The target is a DUF2694 domain-containing protein from Nocardia.

Target sequence: MTHPNATELADYDDFDQDDGYPGDAPAAPDWQSMIYEVVNLDHSVGVACNRDGEVVGLHLTDEARENGDAWLAAEILRIAKLAHLKSRVGLRAEMEYNGARPYTVDAFDLPTEAAYRAIENAELGRTS

Starting minibinder: LRRLFRELAALLSEIFRPMGAPTYDLRAGDESHPPDVQEVTAKRLSSINTLVRAMIAEEKANQ

Structure prediction before any mutation:
Amino acid sequence: MTHPNATELADYDDFDQDDGYPGDAPAAPDWQSMIYEVVNLDHSVGVACNRDGEVVGLHLTDEARENGDAWLAAEILRIAKLAHLKSRVGLRAEMEYNGARPYTVDAFDLPTEAAYRAIENAELGRTS
Amino acid sequence: LRRLFRELAALLSEIFRPMGAPTYDLRAGDESHPPDVQEVTAKRLSSINTLVRAMIAEEKANQ
């Protein structure tokens, strides 16, 4: 059973969807290259995680270093936990974009954006 | 968990020893750097990642 094919695309109203204006949906995000970064309140410590939750970026200022190694290790851990959690929210978004059902997403115990934002606000002292 | 904090602190001291700029940015795969700088950066990030993941896993096990 063959369905209508390229002949329908010859309708000149559809000029060729490769021309950079998609007719039905935006281009899919490049999930494999997503980077999830969190910075602390004064921007002295930043940690970036990839899709797998691995640390792939670290940003430190002289101010962070001057607080001493014990503080810095604890702060890096605190921010890295947020970045890791943010990467899990990103994985949830990827699964949902690809049509995963809520039951399937819940089975992976992935946080919602709202749950992450609550944790982030509590840790960083941000109000909104 | 204290042992992992000490290992992270020691690693951070090593990273900071070669002081050069007012900020320190380690980014995996940053092609603006020469290949030897990229390799050192990747090794440092890999070590940090190993410690951070171990610390996160230990905290989850204690929840």

All structures and binding effects here are computed rather than measured, so they may be mistaken.

## S13N, M19Q and A28F

What happens when the starting binder, our first working design, receives S13N, M19Q and A28F? Predicted binding weakens sharply. Originally, S13 hydrogen-bonds to target D69, M19 rests against target R65, and A28 pairs backbones with target V56. Phenylalanine might crowd that pairing, but this design cannot be placed reliably on the target.

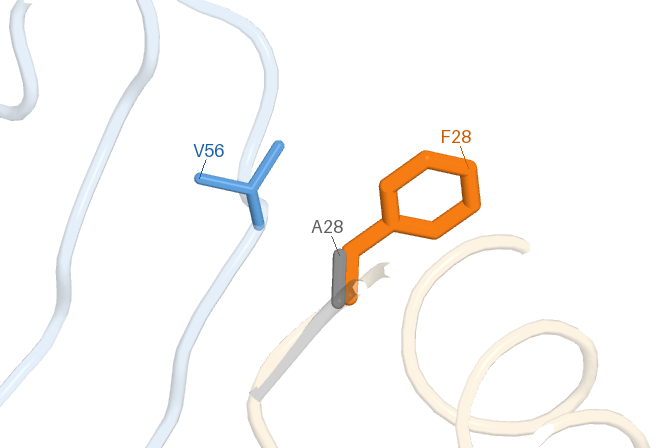
A28F beside target V56, with the old side chain gray, the new one orange and the target blue. Only one of the repeated predictions is pictured each time, with dashes for its possible hydrogen bonds; only those that persist from model to model count as bonds in the text.

## L26V, R27F, I48W and I56F

How do L26V, R27F, I48W and I56F fare together? They are predicted to weaken binding greatly, leaving no dependable model of the complex. Phenylalanine cannot keep R27's salt bridge to target E37. The other mutations reshape side chains near target V55, L58, K81 and H84, so blame cannot be assigned.

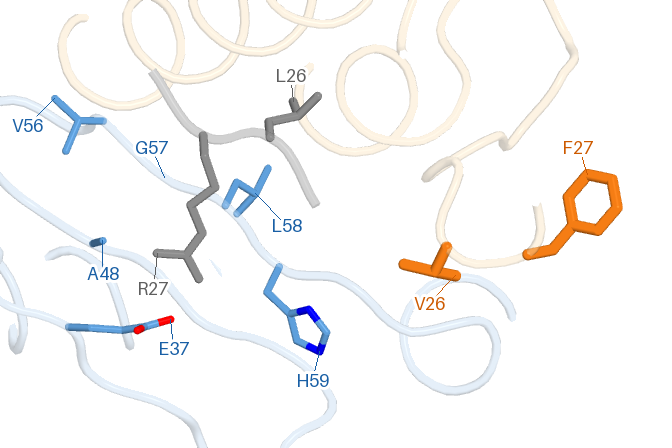
R27F and L26V overlaid on the earlier pose, near target E37, L58 and H59.

## L45W

Does a larger hydrophobic residue, L45W, help? It is predicted to weaken binding. Leucine covers target V56 and G57, and tryptophan also reaches V55 and L58. However, binder L26 stops packing against target L58, suggesting that the ring displaces a useful neighbor.

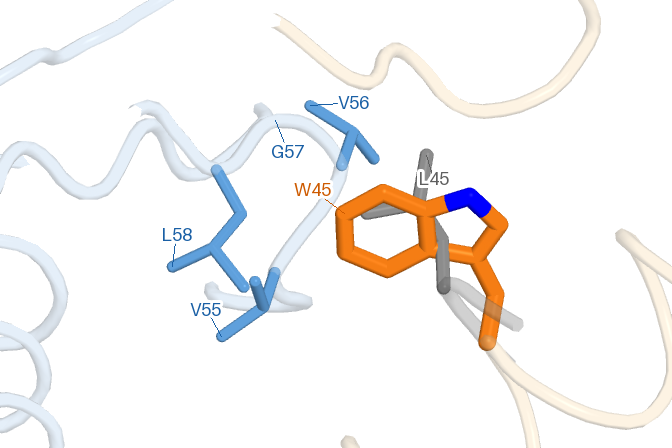
L45W with target V55, V56, G57 and L58.

## L12M, N49Y and R53M

What about L12M, N49Y and R53M? Modelled binding is far weaker, and the binder's placement becomes uncertain. In the working design, L12 sits against target L72, A73 and I76, N49 hydrogen-bonds to the backbone of target V55, and R53 only grazes target E54. Tyrosine may be too long to reproduce asparagine's bond.

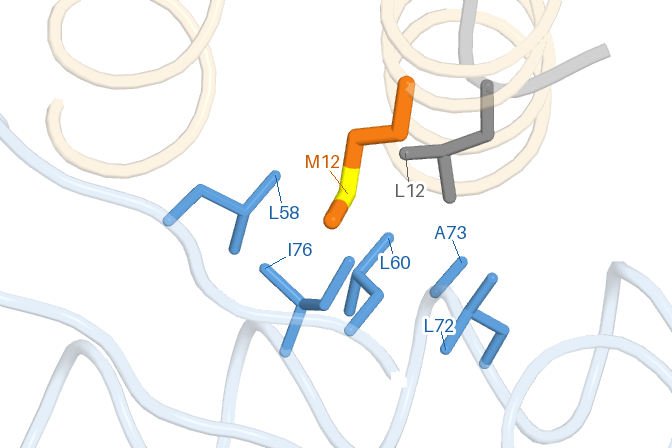
L12M overlaid on the earlier pose, near target L72, A73 and I76.

## L12F, L45Y and R53P

Can the binder accommodate L12F, L45Y and R53P? The prediction is a large loss of binding, with no trustworthy structure. Aromatic rings replace leucines that meet the target's helix and strand, while proline lacks the backbone NH a helix needs. Any of these could contribute.

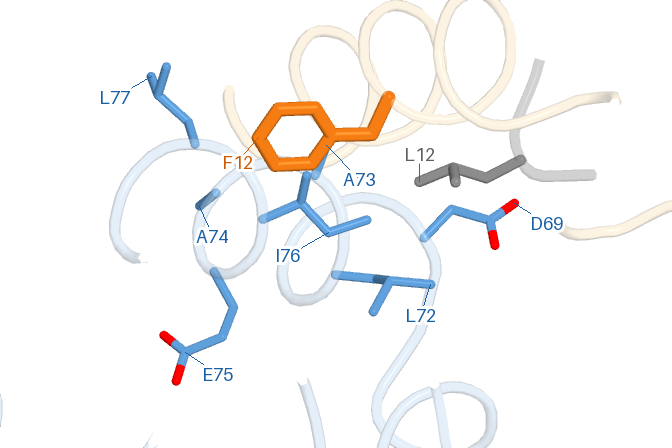
L12F overlaid on the earlier pose, near target D69, L72, A73 and I76.

## F5Q, P22G and L51G

Where do F5Q, P22G and L51G take us? Predicted binding stays about the same, and the mutations are not kept. Glutamine only brushes target A73, A74 and L77, where phenylalanine packs. Binder G22 still bonds to target D62, and a new hydrogen bond from binder G20 to target R65 may offset the lost packing.

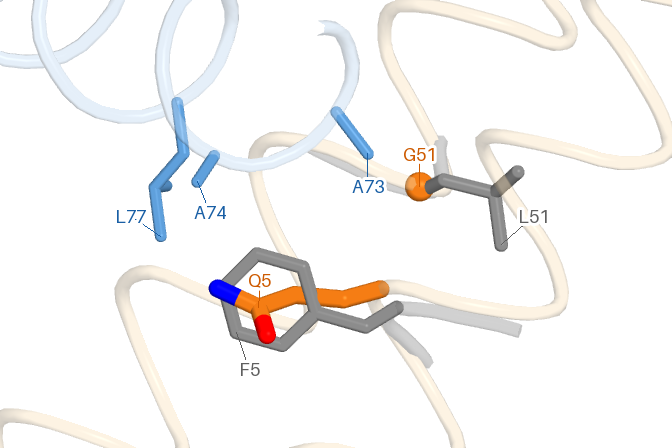
F5Q and L51G with target A73, A74 and L77.

## F5I, A9G, A28E and I48N

What should we expect from F5I, A9G, A28E and I48N? Together they are predicted to weaken binding severely. Without a credible complex, we can only infer why: glycine may loosen the binder helix facing target D69, while glutamate and asparagine bring polar groups toward the target's hydrophobic V55, V56 and L58.

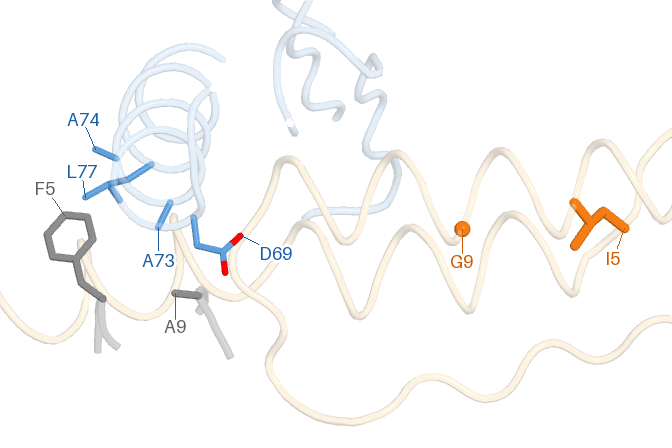
F5I and A9G overlaid on the earlier pose, near target D69, A73, A74 and L77.

## D25E

Does one extra methylene, D25E, matter? It is predicted to strengthen binding, and it enters the working design. Aspartate in the binder's strand hydrogen-bonds to target H59, whereas glutamate only skims H59 and L58. Binder F16 also shifts from target L72 to L58. These contacts do not clearly explain the gain.

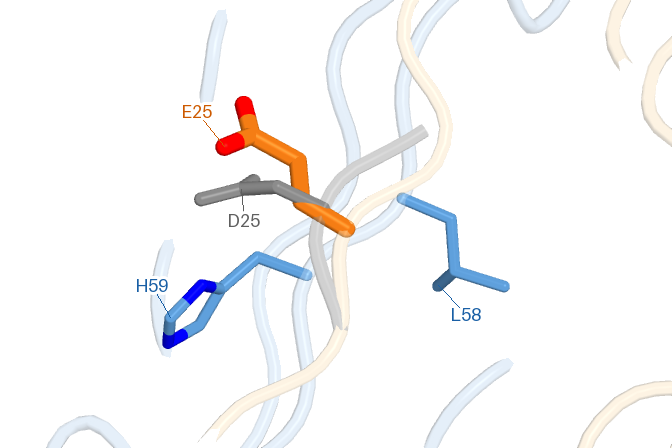
D25E beside target L58 and H59.

## P22G

What does P22G do alone? Predicted binding weakens, so proline stays. Both residues use their backbone to hydrogen-bond with target D62, leaving the contacts with little to tell us. Glycine may make this binder loop too flexible in the present sequence.

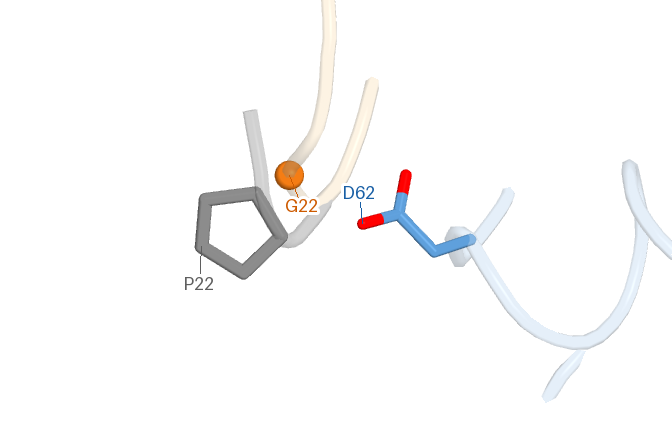
P22G beside target D62.

## L8R, T23S and L26F

Would you keep L8R, T23S and L26F? They are predicted to weaken binding and are dropped. F26 adds packing against target L58, and position 23 moves from target H59 to T61. But R8 gives up leucine's contact with target A73, and binder F5 and A9 lose contacts too. Arginine plausibly suits this nonpolar patch poorly.

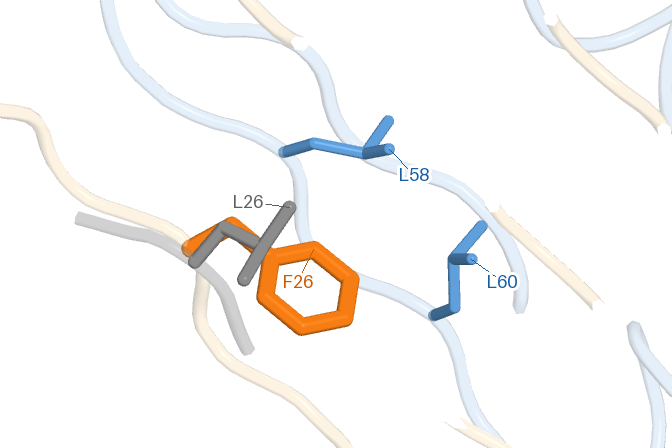
L26F with target L58 and L60.

## F5L, E7R and E31K

How does the binder respond to F5L, E7R and E31K? Modelled binding strengthens, and all three join the working design. Leucine retains target A73 while trading A70 and A74 for L77. Binder positions 7 and 31 make no lasting contact before or after, though positive charge may complement this acidic target. Their separate contributions are unknown.

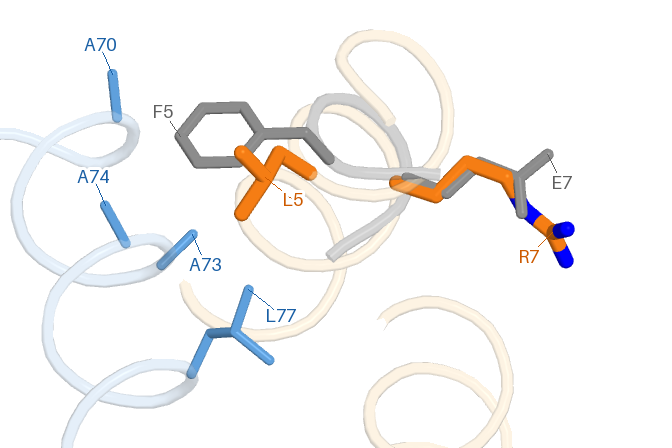
F5L and E7R with target A70, A73, A74 and L77.

## P22G in the updated sequence

Does P22G behave differently now? Again it is predicted to weaken binding. A backbone bond to target D62 remains, and binder G20 gains one to target R65. However, binder T23 loses packing against target T61, and binder Y24 against target L60 and D62, so proline may help seat the adjoining strand here.

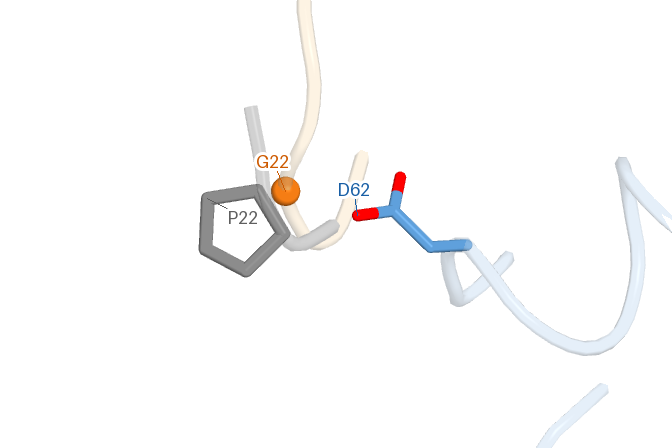
P22G next to target D62.

## F16E, A21I, L26M and R53A

What follows from F16E, A21I, L26M and R53A? Binding is expected to weaken. M26 adds packing against target L58, and position 21 still only grazes target D62. Meanwhile, E16 abandons phenylalanine's contacts with target L58 and L60, and A53 loses arginine's hydrogen bond to target D52. Placing a charge near those leucines is a likely cost.

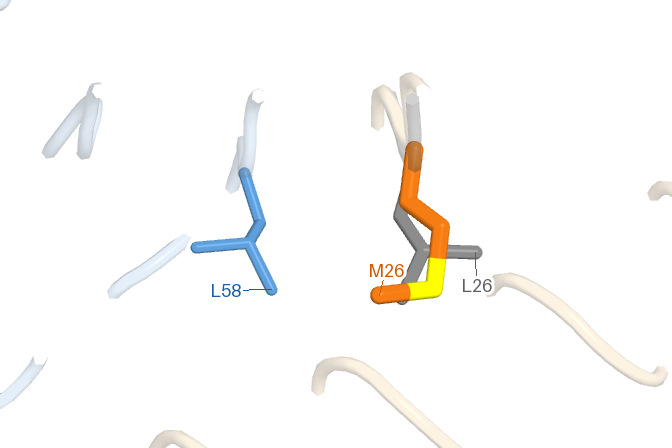
L26M beside target L58.

## L51G

Can L51G matter, when this leucine has no stable target contact? It is predicted to weaken binding greatly. Glycine just brushes target L77, and the mixed contact shifts elsewhere hardly explain so large a drop. In this sequence, glycine may destabilize the binder's second helix.

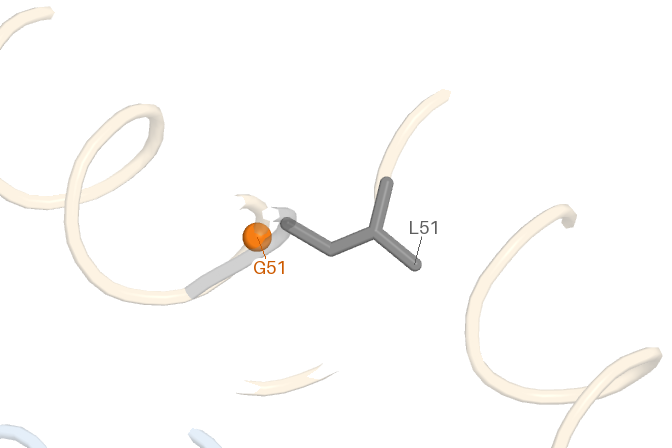
L51G, with no target residue near enough to draw.

## T50A

And T50A, next door? Predicted binding is essentially unchanged, and the working design keeps threonine. Neither residue engages the target, and alanine generally sits comfortably in a helix.

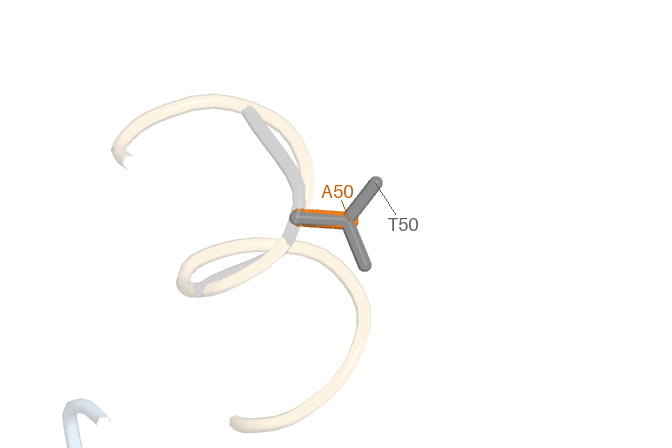
T50A, with no target residue within drawing range.

## P22G, S47T, L51G and A54V

What if P22G and L51G arrive with S47T and A54V? The combination is predicted to strengthen binding and becomes the working design. G22 keeps a bond to target D62, while binder L5, L8 and L12 gain packing against target A74, L77 and D69, respectively. T47 and V54 make no steady target contact but might alter how the helices settle. Since each glycine is unfavorable alone, context appears decisive.

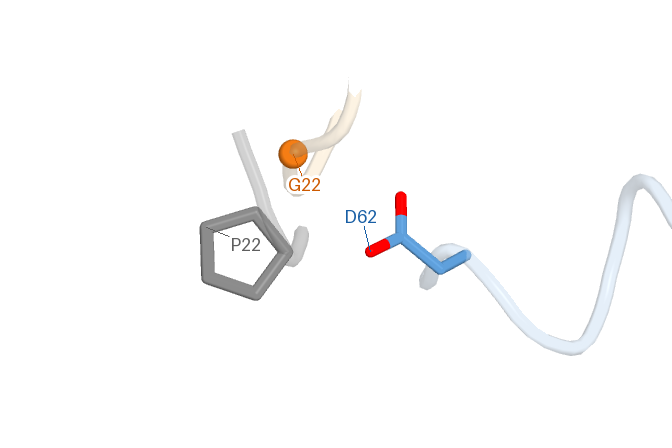
P22G shown with target D62.

## H33K, R44I and T50A

Do H33K, R44I and T50A shift the balance? Computed binding holds about level, so they are left out. Of these residues, only I44 reaches the target, lightly, at L58. Binder K60 gains a salt bridge to target D109, but packing against target H59, L60 and D69 diminishes, perhaps cancelling the benefit.

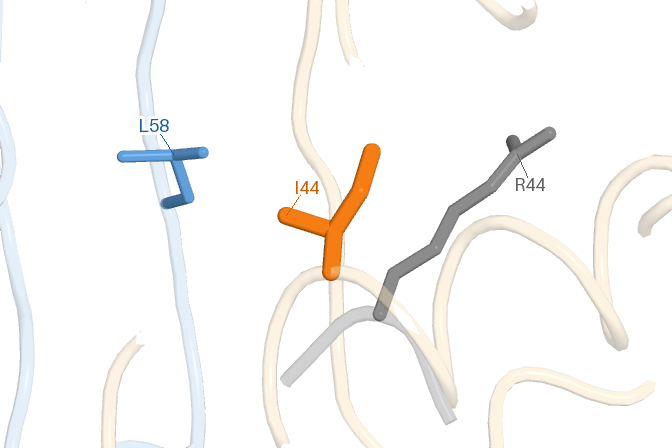
R44I beside target L58.

## P18L, K43M and T50A

What comes of combining P18L, K43M and T50A? This design is predicted to bind more weakly. None of these positions holds a target contact, although binder E59 loses packing against target K81. Because T50A alone is neutral in an earlier design, suspicion falls on losing the loop proline or the lysine.

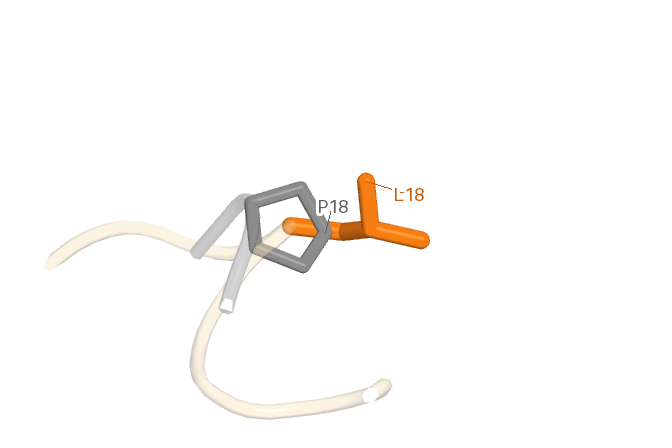
P18L, with no target residue close enough to show.

## L8I, Y24E and V52Q

How do L8I, Y24E and V52Q compare with the working design? Predicted binding falls steeply, and no reliable complex emerges. Beforehand, L8 meets target A73, I76 and L77, Y24 lies against target L60, and V52 against target A80, K81 and H84. Glutamate and glutamine may serve this packing poorly, and isoleucine's branching may strain the helix.

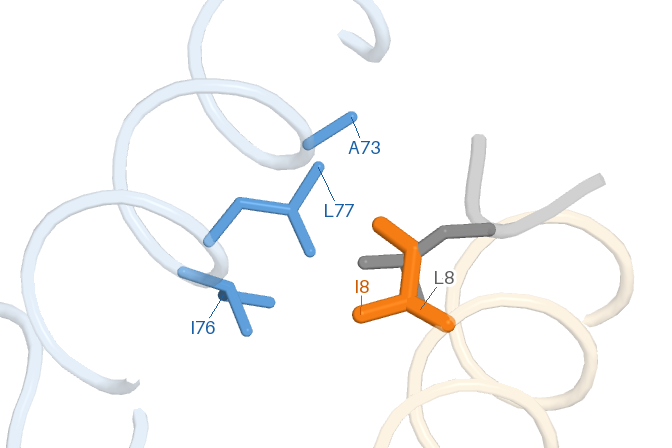
L8I with target A73, I76 and L77.

## What the target wants

The best design overall carries F5L, E7R, P22G, D25E, E31K, S47T, L51G and A54V, and is predicted to bind far more strongly than the start.

Its sequence: LRRLLRRLAALLSEIFRPMGAGTYELRAGDKSHPPDVQEVTAKRLSTINTGVRVMIAEEKANQ

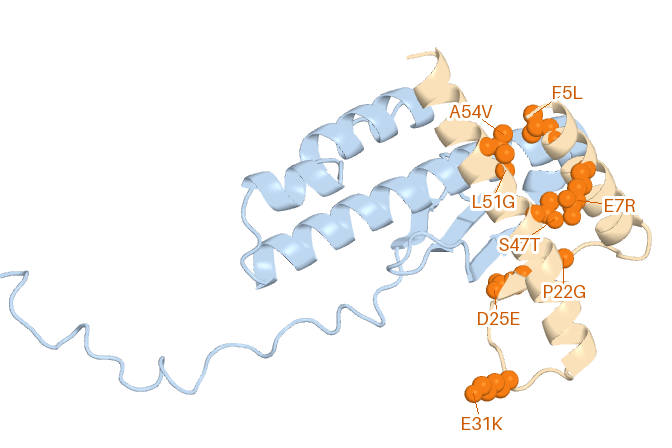
The final complex, with the target pale blue, the binder pale orange and mutated side chains as orange spheres.

The predictions favor hydrophobic side chains along the target's L72 to H84 helical surface: leucines at binder positions 5, 8 and 12, with F16, I48, V52, M55 and I56. Beside them, binder Y24, L26 and A28 pair backbones with target L60, L58 and V56, and glutamate is preferred to aspartate at binder position 25. Polar contacts complete the modelled interface, joining binder S13, N49 and E59 to target D69, V55 and K81.

They disfavor tryptophan in place of binder L45 and, judging from combined mutations, most bulky or charged replacements at packing positions. Glycine at binder position 22 or 51 is unfavorable alone, and is favored only in the combination that includes both, with S47T and A54V.